An antibody Fv against a Nonomuraea NlpC family hydrolase

A glutamate stands on a helix of our target, with a tyrosine on each side and arginines nearby. The target is a cell wall-associated NlpC family hydrolase from Nonomuraea, possibly just one domain of it, and the binder is an antibody Fv. Nothing here has been made or tested; structures and outcomes alike are computed.

Target: MPLRQLTMPRIVVLAYEYQGIPYSWGGGHKERPGPSTGTCQGYSGKIKPCPARRTRGLDCSGLTRLVYARAHGYDVLGPGNTDDHLRRMRKVTDPRPGDLVFFGKRRTHHVGIYLGDGKMMNAPETGAVVRVDDIAGRKHLRGYYRL

Starting design: VH: EVQLQQSGPELVKPGASVKMSCKASGYNSTDFPMHWVKQKPGQGLEWIGYIFPIVGATKYNEKFKGKATLTSDKSSSTAYMELSSLTSEDSAVYYCARQWSFGYWGQGTLVTVSA VL: DIVMTQSPATLSVTPGDRVSLSCRASQSVDFDVHWYRQKSHESPRLLIKYADYLESGIPSRFSGSGSGSDFTLSINSVEPEDVGVYYCQNTYDEQFTFGSGTKLEIK

Structure prediction before any mutation:
């Protein structure tokens, strides 16, 4: 199902709304969208000991899940990981602000919300907060996707 | 560091209009909406609306539609609010505030509508 | 529209007391609640964002809790400088509504 055009501007506004929320590995994947404590399973970040179990926050797909849920009025992406969300979307060649941008060669390992002009809103890594980053600054751009 | 500098106090007549400014400085000055908040003397805070130039969005509290008009000038990082058809009920301090969780506030602009 | 109800309206305390300020939303606002303090003749200052994130530069005696419709700001040992009016605010669904405030004063 293609998105209604009215939800894309709302997606972008909502993406900016959550700037500053801490990153948490595995955060945002509980029953309902929104910041949650994360997990240390599979954590390989530089900050030690792993802070995720005590950090209420979002990982990359936790952010995109939250924003899309608020824009659509229901949890359209669900609790899954970046690969799960990618499978529900179609690749686009003319990206618009509000599309998702995915990274990873064989499996995805990162996602952001496209803002236009080579920029994305993303939850980048442990120790950071949700922020605007350059898409070109991250490796393995997979492409831009829309529901 | 973000700083918000508001224009000086205004003494105006009933029925007139007033336009006040809020100039932002510091990193990410365009990456956040600019909100406006009213506070009558001795009273609480009332949200008026926001302008968000990078998204091209403006939103108003329904109570202030037709009263307040929000504009901006991206080149000077300045947001403006115009209040029209002023009455004594419009006498208040008006704040600009930035970020979704209003992390930065201007010092306020006092508007006094003369009786 | 979402209404934010704060209680009590006024709270008189002795320095060192632990206090809790209540904020209730008329419907669920998830975690989108923020707390401000306004001292006399000053602009409001953000204390807590998104229910329980302490803003940088705010003393650790301040904390927030709650989700859904019931939120609390706690000060675990009140100091004289904490006098002021405390506002909660919802930002859920782009409704930026403030509570009526709780005035904190020293006995």
């Amino acid at each position: 199902m293609p998105l209604r055009q009215l939800t894309m501007p709302r997606i972008v506004v909502l993406a900016y709304e959550y700037q500053g929320i801490p990153y948490s590995w595995g955060g945002g994947h509980k029953e309902r969208p929104g910041p949650s404590t994360g997990t240390c399973q599979g954590y390989s970040g530089k900050i030690k000991p792993c802070p995720a179990r005590r950090t209420r926050g979002l990982d990359c797909s936790g952010l995109t899940r939250l924003v899309y849920a608020r824009a659509h009025g229901y949890d359209v992406l669900g609790p899954g990981n970046t690969d799960d969300h990618l499978r529900r979307m179609r690749k686009v060649t003319d990206p618009r602000p509000g599309d998702l941008v995915f990274f990873g060669k064989r499996r995805t390992h990162h996602v952001g919300i496209y803002l236009g002009d080579g920029k994305m809103m993303n939850a980048p890594e442990t120790g950071a907060v949700v922020r605007v980053d350059d898409i070109a600054g991250r490796k393995h751009l997979r492409g831009y996707y829309r529901l | 560091e973000v700083q918000l500098q508001q224009s000086g106090p205004e003494l105006v007549k009933p029925g007139a209009s007033v336009k006040m400014s809020c100039k932002a400085s510091g990193y990410n000055s365009t990456d956040f909406p600019m909100h406006w908040v009213k506070q009558k003397p001795g009273q609480g805070l009332e949200w008026i609306g926001y302008i968000f130039p990078i998204v091209g969005a403006t939103k108003y509290n329904e109570k202030f539609k037709g009263k307040a008009t929000l504009t901006s000038d991206k080149s000077s990082s300045t947001a403006y609010m115009e209040l029209s058809s002023l009455t004594s009920e419009d006498s208040a301090v008006y704040y600009c505030a930035r970020q979704w969780s209003f992390g930065y506030w201007g010092q306020g602009t006092l508007v006094t509508v003369s009786a | 529209d979402i209404v934010m109800t704060q209680s009590p309206a006024t709270l008189s305390v002795t320095p060192g007391d632990r206090v809790s300020l209540s904020c209730r939303a008329s419907q669920s606002v998830d975690f989108d609640v923020h707390w401000y303090r306004q001292k006399s003749h000053e602009s409001p200052r953000l204390l807590i964002k998104y229910a329980d994130y302490l803003e940088s530069g705010i003393p650790s005696r301040f904390s927030g809790s709650g989700s859904g419709s019931d939120f609390t700001l706690s000060i675990n040992s009140v100091e004289p400088e904490d006098v002021g009016v405390y506002y909660c605010q919802n930002t859920y669904d782009e409704q930026f509504t403030f509570g009526s405030g709780t005035k904190l004063e020293i006995k």

The prefixes H: and L: mark the binder's heavy and light chains, each numbered sequentially; unprefixed residues are the target's. That glutamate is Glu17. At the start, the heavy chain meets Val13, Tyr16, Glu17 and Gln19, while the light chain covers Tyr18 and sets aspartates against Arg10, Arg32, Arg56 and Arg70. Each round edits the parent sequence, meaning the best design so far.

Would the L:E94M variant bind the target more weakly than the parent sequence, or more strongly? Result: probably neither; the prediction is roughly equal. L:Glu94, in CDR-L3, only grazes Arg10 and Val13. Methionine lies against both and reaches Leu14, and CDR-H1 gains contact with Tyr16, but H:Trp100 loses its packing with Val13 and Glu17. Gains and losses may cancel, and the edit is not kept.

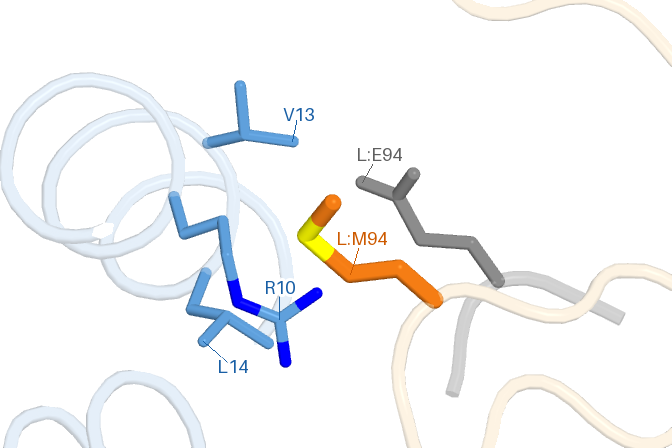
L:E94M beside Arg10, Val13 and Leu14, with the old side chain gray, the new one orange and target residues blue. Dashes in these pictures mark polar contacts in a single prediction; the description keeps to bonds found in a majority of the models.

Would L:D30Y make the binder better? Result: probably not; it looks worse in the model. L:Asp30, in CDR-L1, forms salt bridges with Arg32 and Arg70. Tyrosine hydrogen-bonds to the first and rests against the second, but a neutral side chain presumably cannot replace a charge between arginines.

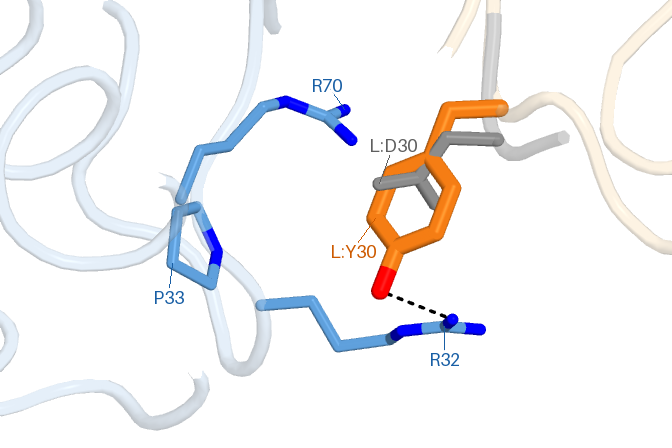
L:D30Y with Arg32, Pro33 and Arg70.

Do H:F32Y, H:P33D, H:W100T and L:Y53I together damage binding? Result: they do; predicted binding suffers badly. In the parent sequence, H:Phe32 touches Gln19, H:Pro33 has no steady partner, and H:Trp100 covers Val13 and hydrogen-bonds to Glu17. L:Tyr53 lies against Pro22 and Arg56, bonding to the latter's backbone, which an isoleucine side chain cannot do. The variant cannot be placed reliably on the target, and no single edit can be blamed.

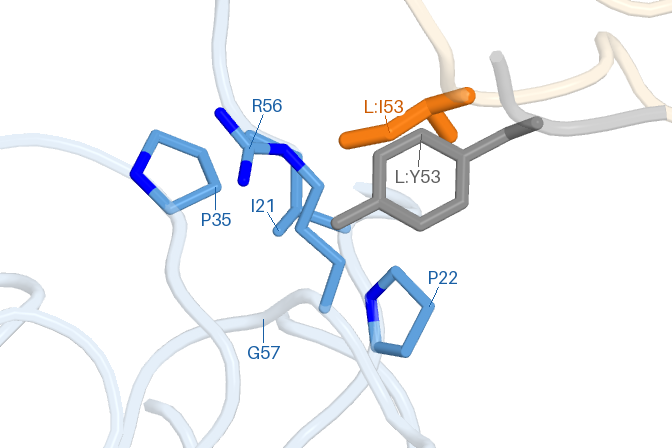
L:Y53I with Ile21, Pro22, Pro35, Arg56 and Gly57.

With L:S28E, is binding tightened or loosened? Result: seemingly neither, as modelled. Neither serine nor glutamate at this CDR-L1 position holds a steady contact. Extra negative charge appears to earn nothing without a partner, and the parent sequence stands.

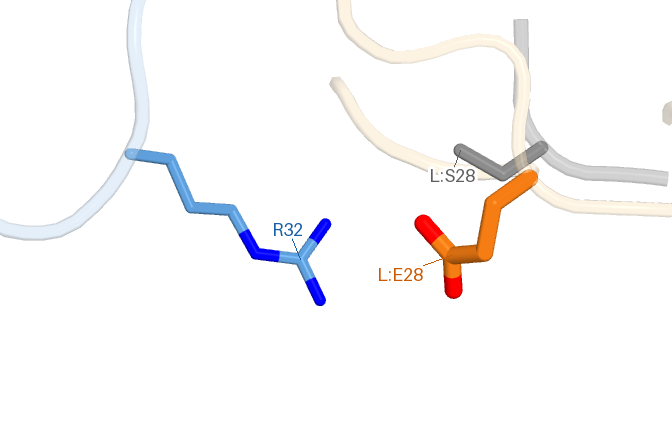
L:S28E with Arg32.

Would the L:D30M variant bind more weakly or more strongly? Result: more weakly, the prediction says. The salt bridges to Arg32 and Arg70 give way to glancing contact with Pro33 and Arg70. The binder shifts, and the backbone of L:Tyr50 loses its hydrogen bond to Arg56. As with tyrosine, the missing charge is the likely cause.

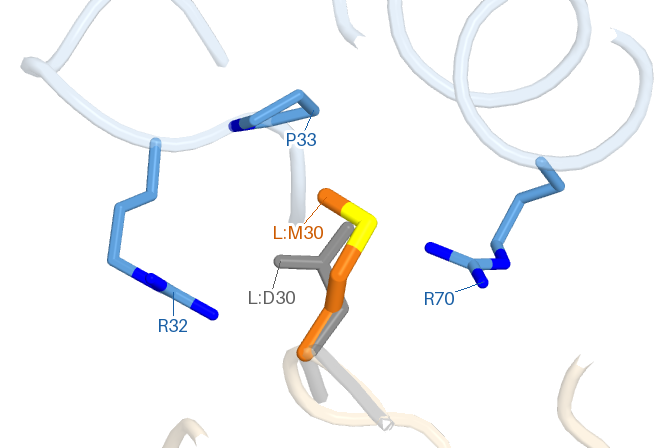
L:D30M with Arg32, Pro33 and Arg70, the old binder laid onto the new pose.

Would L:Y50R improve the binder? Result: probably not; it is computed to be far worse. L:Tyr50, in CDR-L2, sits against Tyr18 and Ile21 and hydrogen-bonds to the backbone of Glu17. With arginine, no dependable pose emerges. We may infer that losing the ring, or adding positive charge near Arg56, outweighs any attraction to Glu17.

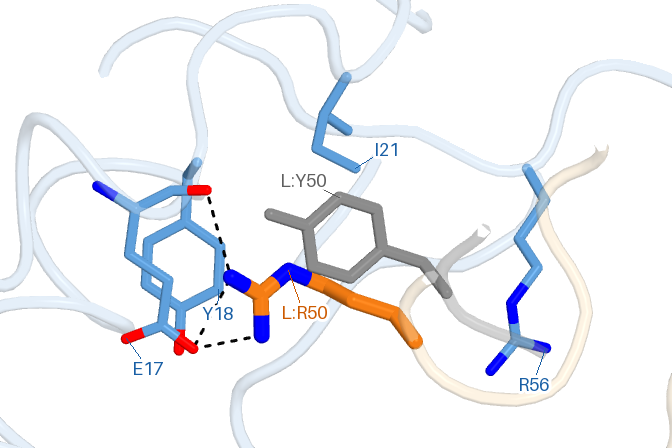
L:Y50R with Glu17, Tyr18, Ile21 and Arg56.

Does L:T91N harm binding? Result: it does; modelled binding suffers. Threonine and asparagine at this CDR-L3 position both just brush Glu17, and L:Glu94 even gains a salt bridge with Arg10. The contacts do not explain the decline.

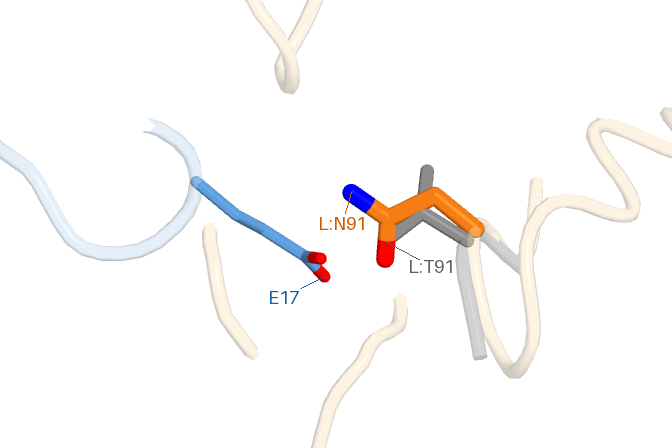
L:T91N with Glu17.

With H:F32S, L:K49L, L:D52W and L:Y92W, is binding tightened or loosened? Result: loosened, by the look of the prediction. H:Ser32 gives up the contact with Gln19, while framework position L:49 has no steady partner either way. L:Trp52 lies against Pro35 and Arg56 but forfeits the aspartate's salt bridge, and L:Tyr50 loses its backbone bond to that same arginine. L:Trp92 keeps contact with Arg70 and adds a backbone hydrogen bond, and L:Glu94 pairs with Arg10. The weakened hold on Arg56 is a suspect, though the edits are not separated.

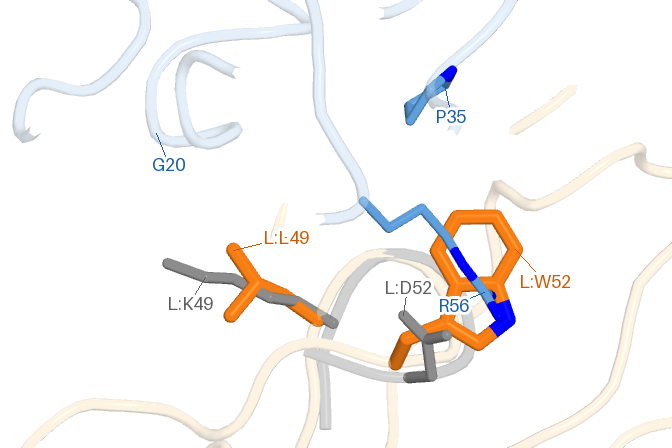
L:D52W and L:K49L with Gly20, Pro35 and Arg56.

Would a variant with H:V55T, L:D30W, L:D32N and L:Y53T bind more weakly or more strongly? Result: far more weakly, the model suggests. The edits remove the aspartates that pair with Arg70, take away the ring beside Pro22, and put a polar group where H:Val55 meets Tyr16. No trustworthy complex is found. The lost charge at L:30 fits earlier rounds, but any of these edits may contribute.

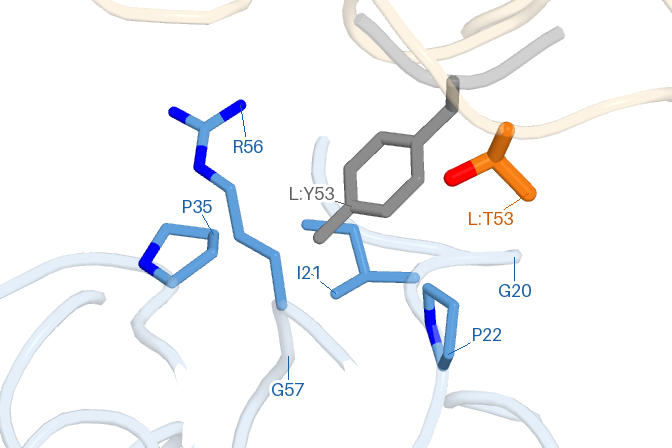
L:Y53T with Gly20, Ile21, Pro22, Pro35, Arg56 and Gly57.

Would H:W100N make the binder better? Result: probably, yes; predicted binding improves. The CDR-H3 tryptophan lay across Val13 and Glu17 and hydrogen-bonded to the glutamate. The smaller asparagine bonds to Glu17 through its own backbone, and the binder settles differently. H:Phe32 moves from Gln19 to Tyr16, H:Phe52 moves from Tyr16 to Pro9, and H:Pro33 meets Val13. L:Asp32 also escapes its closeness to the like-charged Glu17. Perhaps the bulky ring was obstructing this fit. The variant becomes the parent sequence.

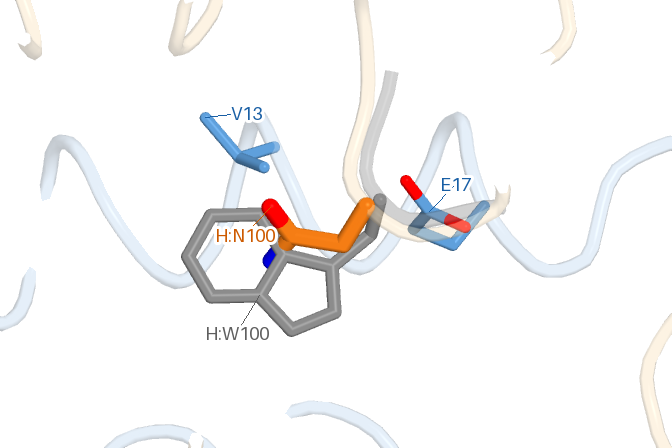
H:W100N with Val13 and Glu17, the old binder laid onto the new pose.

Do H:Y27V, L:F31L, L:D32Y and L:E94L damage binding? Result: they do, and severely, in the prediction. H:Tyr27 has no steady contact and L:Glu94 only skims Arg10. L:Phe31, however, nestles among Tyr18, Gly34, Pro35, Leu66 and Arg70, and L:Asp32 forms a salt bridge with Arg70. The variant has no credible pose. Losing that ring and that charge is a plausible cause, though neither is tested alone.

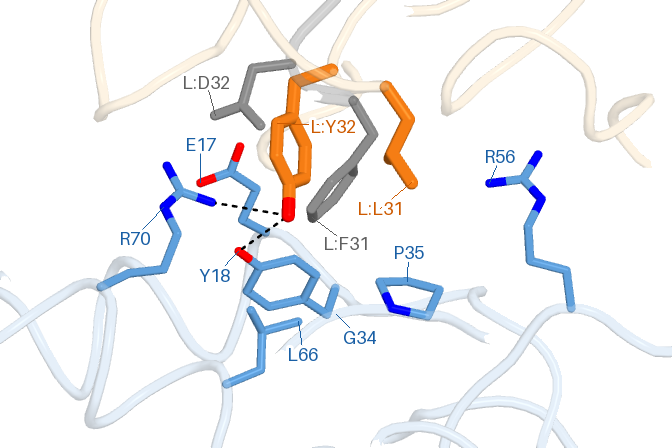
L:F31L and L:D32Y with Glu17, Tyr18, Gly34, Pro35, Arg56, Leu66 and Arg70.

With H:F32I, L:F31L, L:K49H and L:Y53W, is binding tightened or loosened? Result: greatly loosened, as computed. All these positions touch the target. H:Phe32 meets Val13 and Tyr16, L:Phe31 fills its hollow, and L:Lys49 now hydrogen-bonds to the backbone of Glu17 and Gln19. L:Tyr53 covers Ile21, Pro22 and Pro35 while bonding to the backbone of Arg56. The variant's placement is too uncertain to show new contacts. L:F31L recurs from the previous round, which raises suspicion without proving anything.

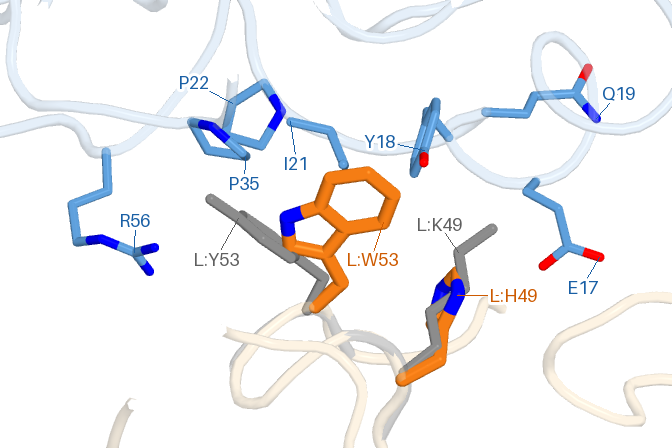
L:Y53W and L:K49H with Glu17, Tyr18, Gln19, Ile21, Pro22, Pro35 and Arg56, the variant laid onto the earlier design's pose.

Would a variant with H:V55I, L:D32S, L:D52L and L:Y92I bind more weakly or more strongly? Result: much more weakly, by the prediction. L:Ser32 loses the salt bridge to Arg70, and L:Leu52 touches Arg56 without pairing with its charge. H:Ile55 only grazes Pro9, where valine met both Leu6 and Pro9, and L:Ile92 makes slight contact with Arg70 where tyrosine had no steady one. The binder slides, returning H:Phe32 to Gln19 and H:Phe52 to Tyr16, and the backbones of H:Asn100 and H:Ser101 release Glu17. The aspartates may have been anchoring the newer pose.

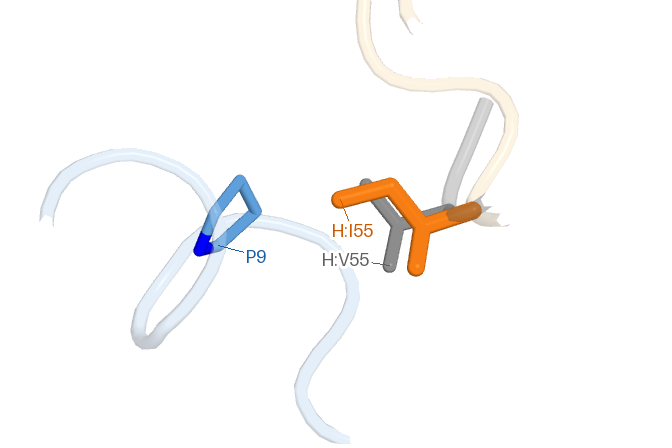
H:V55I with Pro9, the old binder laid onto the new pose.

Would H:F32H improve the binder? Result: probably not; the modelled variant looks far worse. Phenylalanine in CDR-H1 presses against Val13 and Tyr16, whereas histidine merely brushes Tyr16 and Gln19. The pose moves, H:Pro33 leaves Val13, and H:Phe52 swaps Pro9 for Tyr16. H:Ser101 loses its backbone bond to Glu17, although H:Asn100 gains a side-chain bond there. This spot seems to prefer a nonpolar aromatic ring.

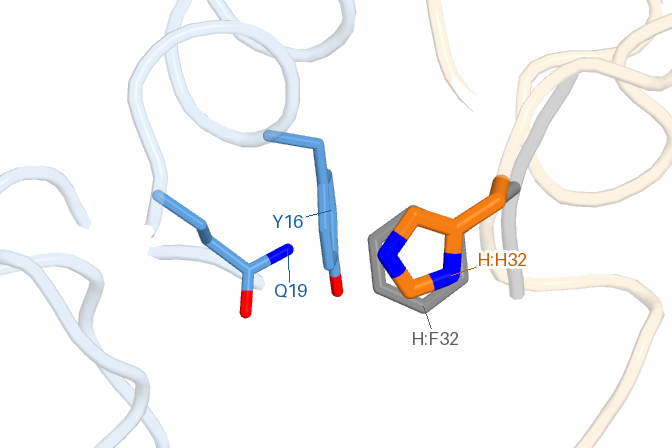
H:F32H with Tyr16 and Gln19, the old binder laid onto the new pose.

Do H:D31Y, H:F52L, H:V55I and H:A57Y damage binding? Result: they don't; predicted binding improves. H:Asp31 only skimmed Val13, but tyrosine lies against Pro9 and Val12. In CDR-H2, H:Tyr57 rests on Leu6, which alanine hardly reached. H:Leu52 keeps Val13 while giving up Pro9, and H:Ile55 keeps Pro9 while giving up Leu6. L:Tyr92 also regains Arg70. Fuller coverage of this nonpolar helix face probably explains the gain, but the credit is shared, and H:V55I also appeared in a much poorer variant. All four edits are kept.

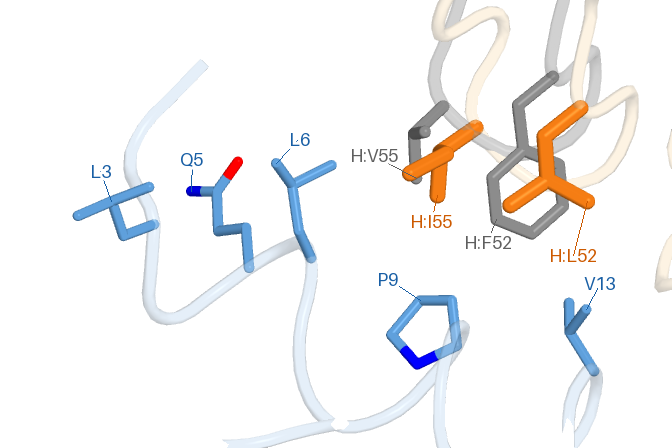
H:V55I and H:F52L with Leu3, Gln5, Leu6, Pro9 and Val13.

The best design therefore carries H:D31Y, H:F52L, H:V55I, H:A57Y and H:W100N, with the light chain unchanged. It is predicted to be far better than the start, and its interface is modelled with confidence.

Final design: VH: EVQLQQSGPELVKPGASVKMSCKASGYNSTYFPMHWVKQKPGQGLEWIGYILPIIGYTKYNEKFKGKATLTSDKSSSTAYMELSSLTSEDSAVYYCARQNSFGYWGQGTLVTVSA VL: DIVMTQSPATLSVTPGDRVSLSCRASQSVDFDVHWYRQKSHESPRLLIKYADYLESGIPSRFSGSGSGSDFTLSINSVEPEDVGVYYCQNTYDEQFTFGSGTKLEIK

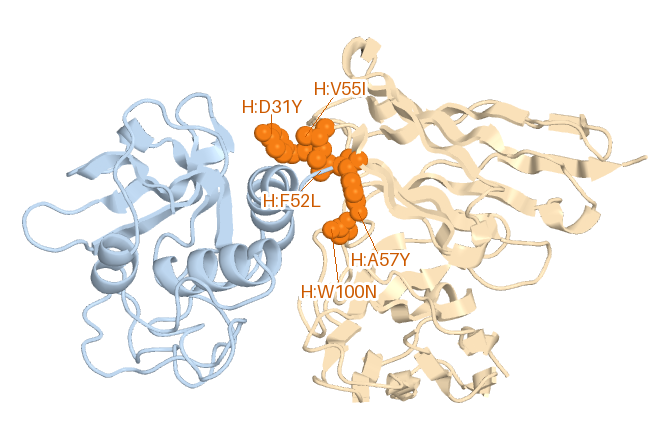
The whole final complex, with the target pale blue, the binder pale orange and side chains that differ from the start as orange spheres.

What, then, does this target want? Along the helix face of Leu6, Pro9, Val12, Val13 and Tyr16, the predictions favor nonpolar and aromatic cover: phenylalanine at H:32 above all, with H:Pro33 and the jointly introduced H:Tyr31, H:Leu52, H:Ile55 and H:Tyr57. At Glu17 they favor asparagine over tryptophan at H:100, with hydrogen bonds from the CDR-H3 backbone, H:Ser101 and L:Lys49. Around Tyr18 and the neighboring prolines, they favor the rings of L:Tyr50, L:Phe31 and L:Tyr53. Against the arginines they favor acids: L:Asp30 for Arg32 and Arg70, L:Asp32 for Arg70 and L:Asp52 for Arg56.

The clearest things to avoid, each predicted from a single edit, are an uncharged residue at L:30, arginine at L:50, histidine at H:32 and asparagine at L:91. The case for keeping L:Phe31, L:Asp32, L:Asp52 and L:Tyr53 is less certain, since it rests on their contacts and on combined edits.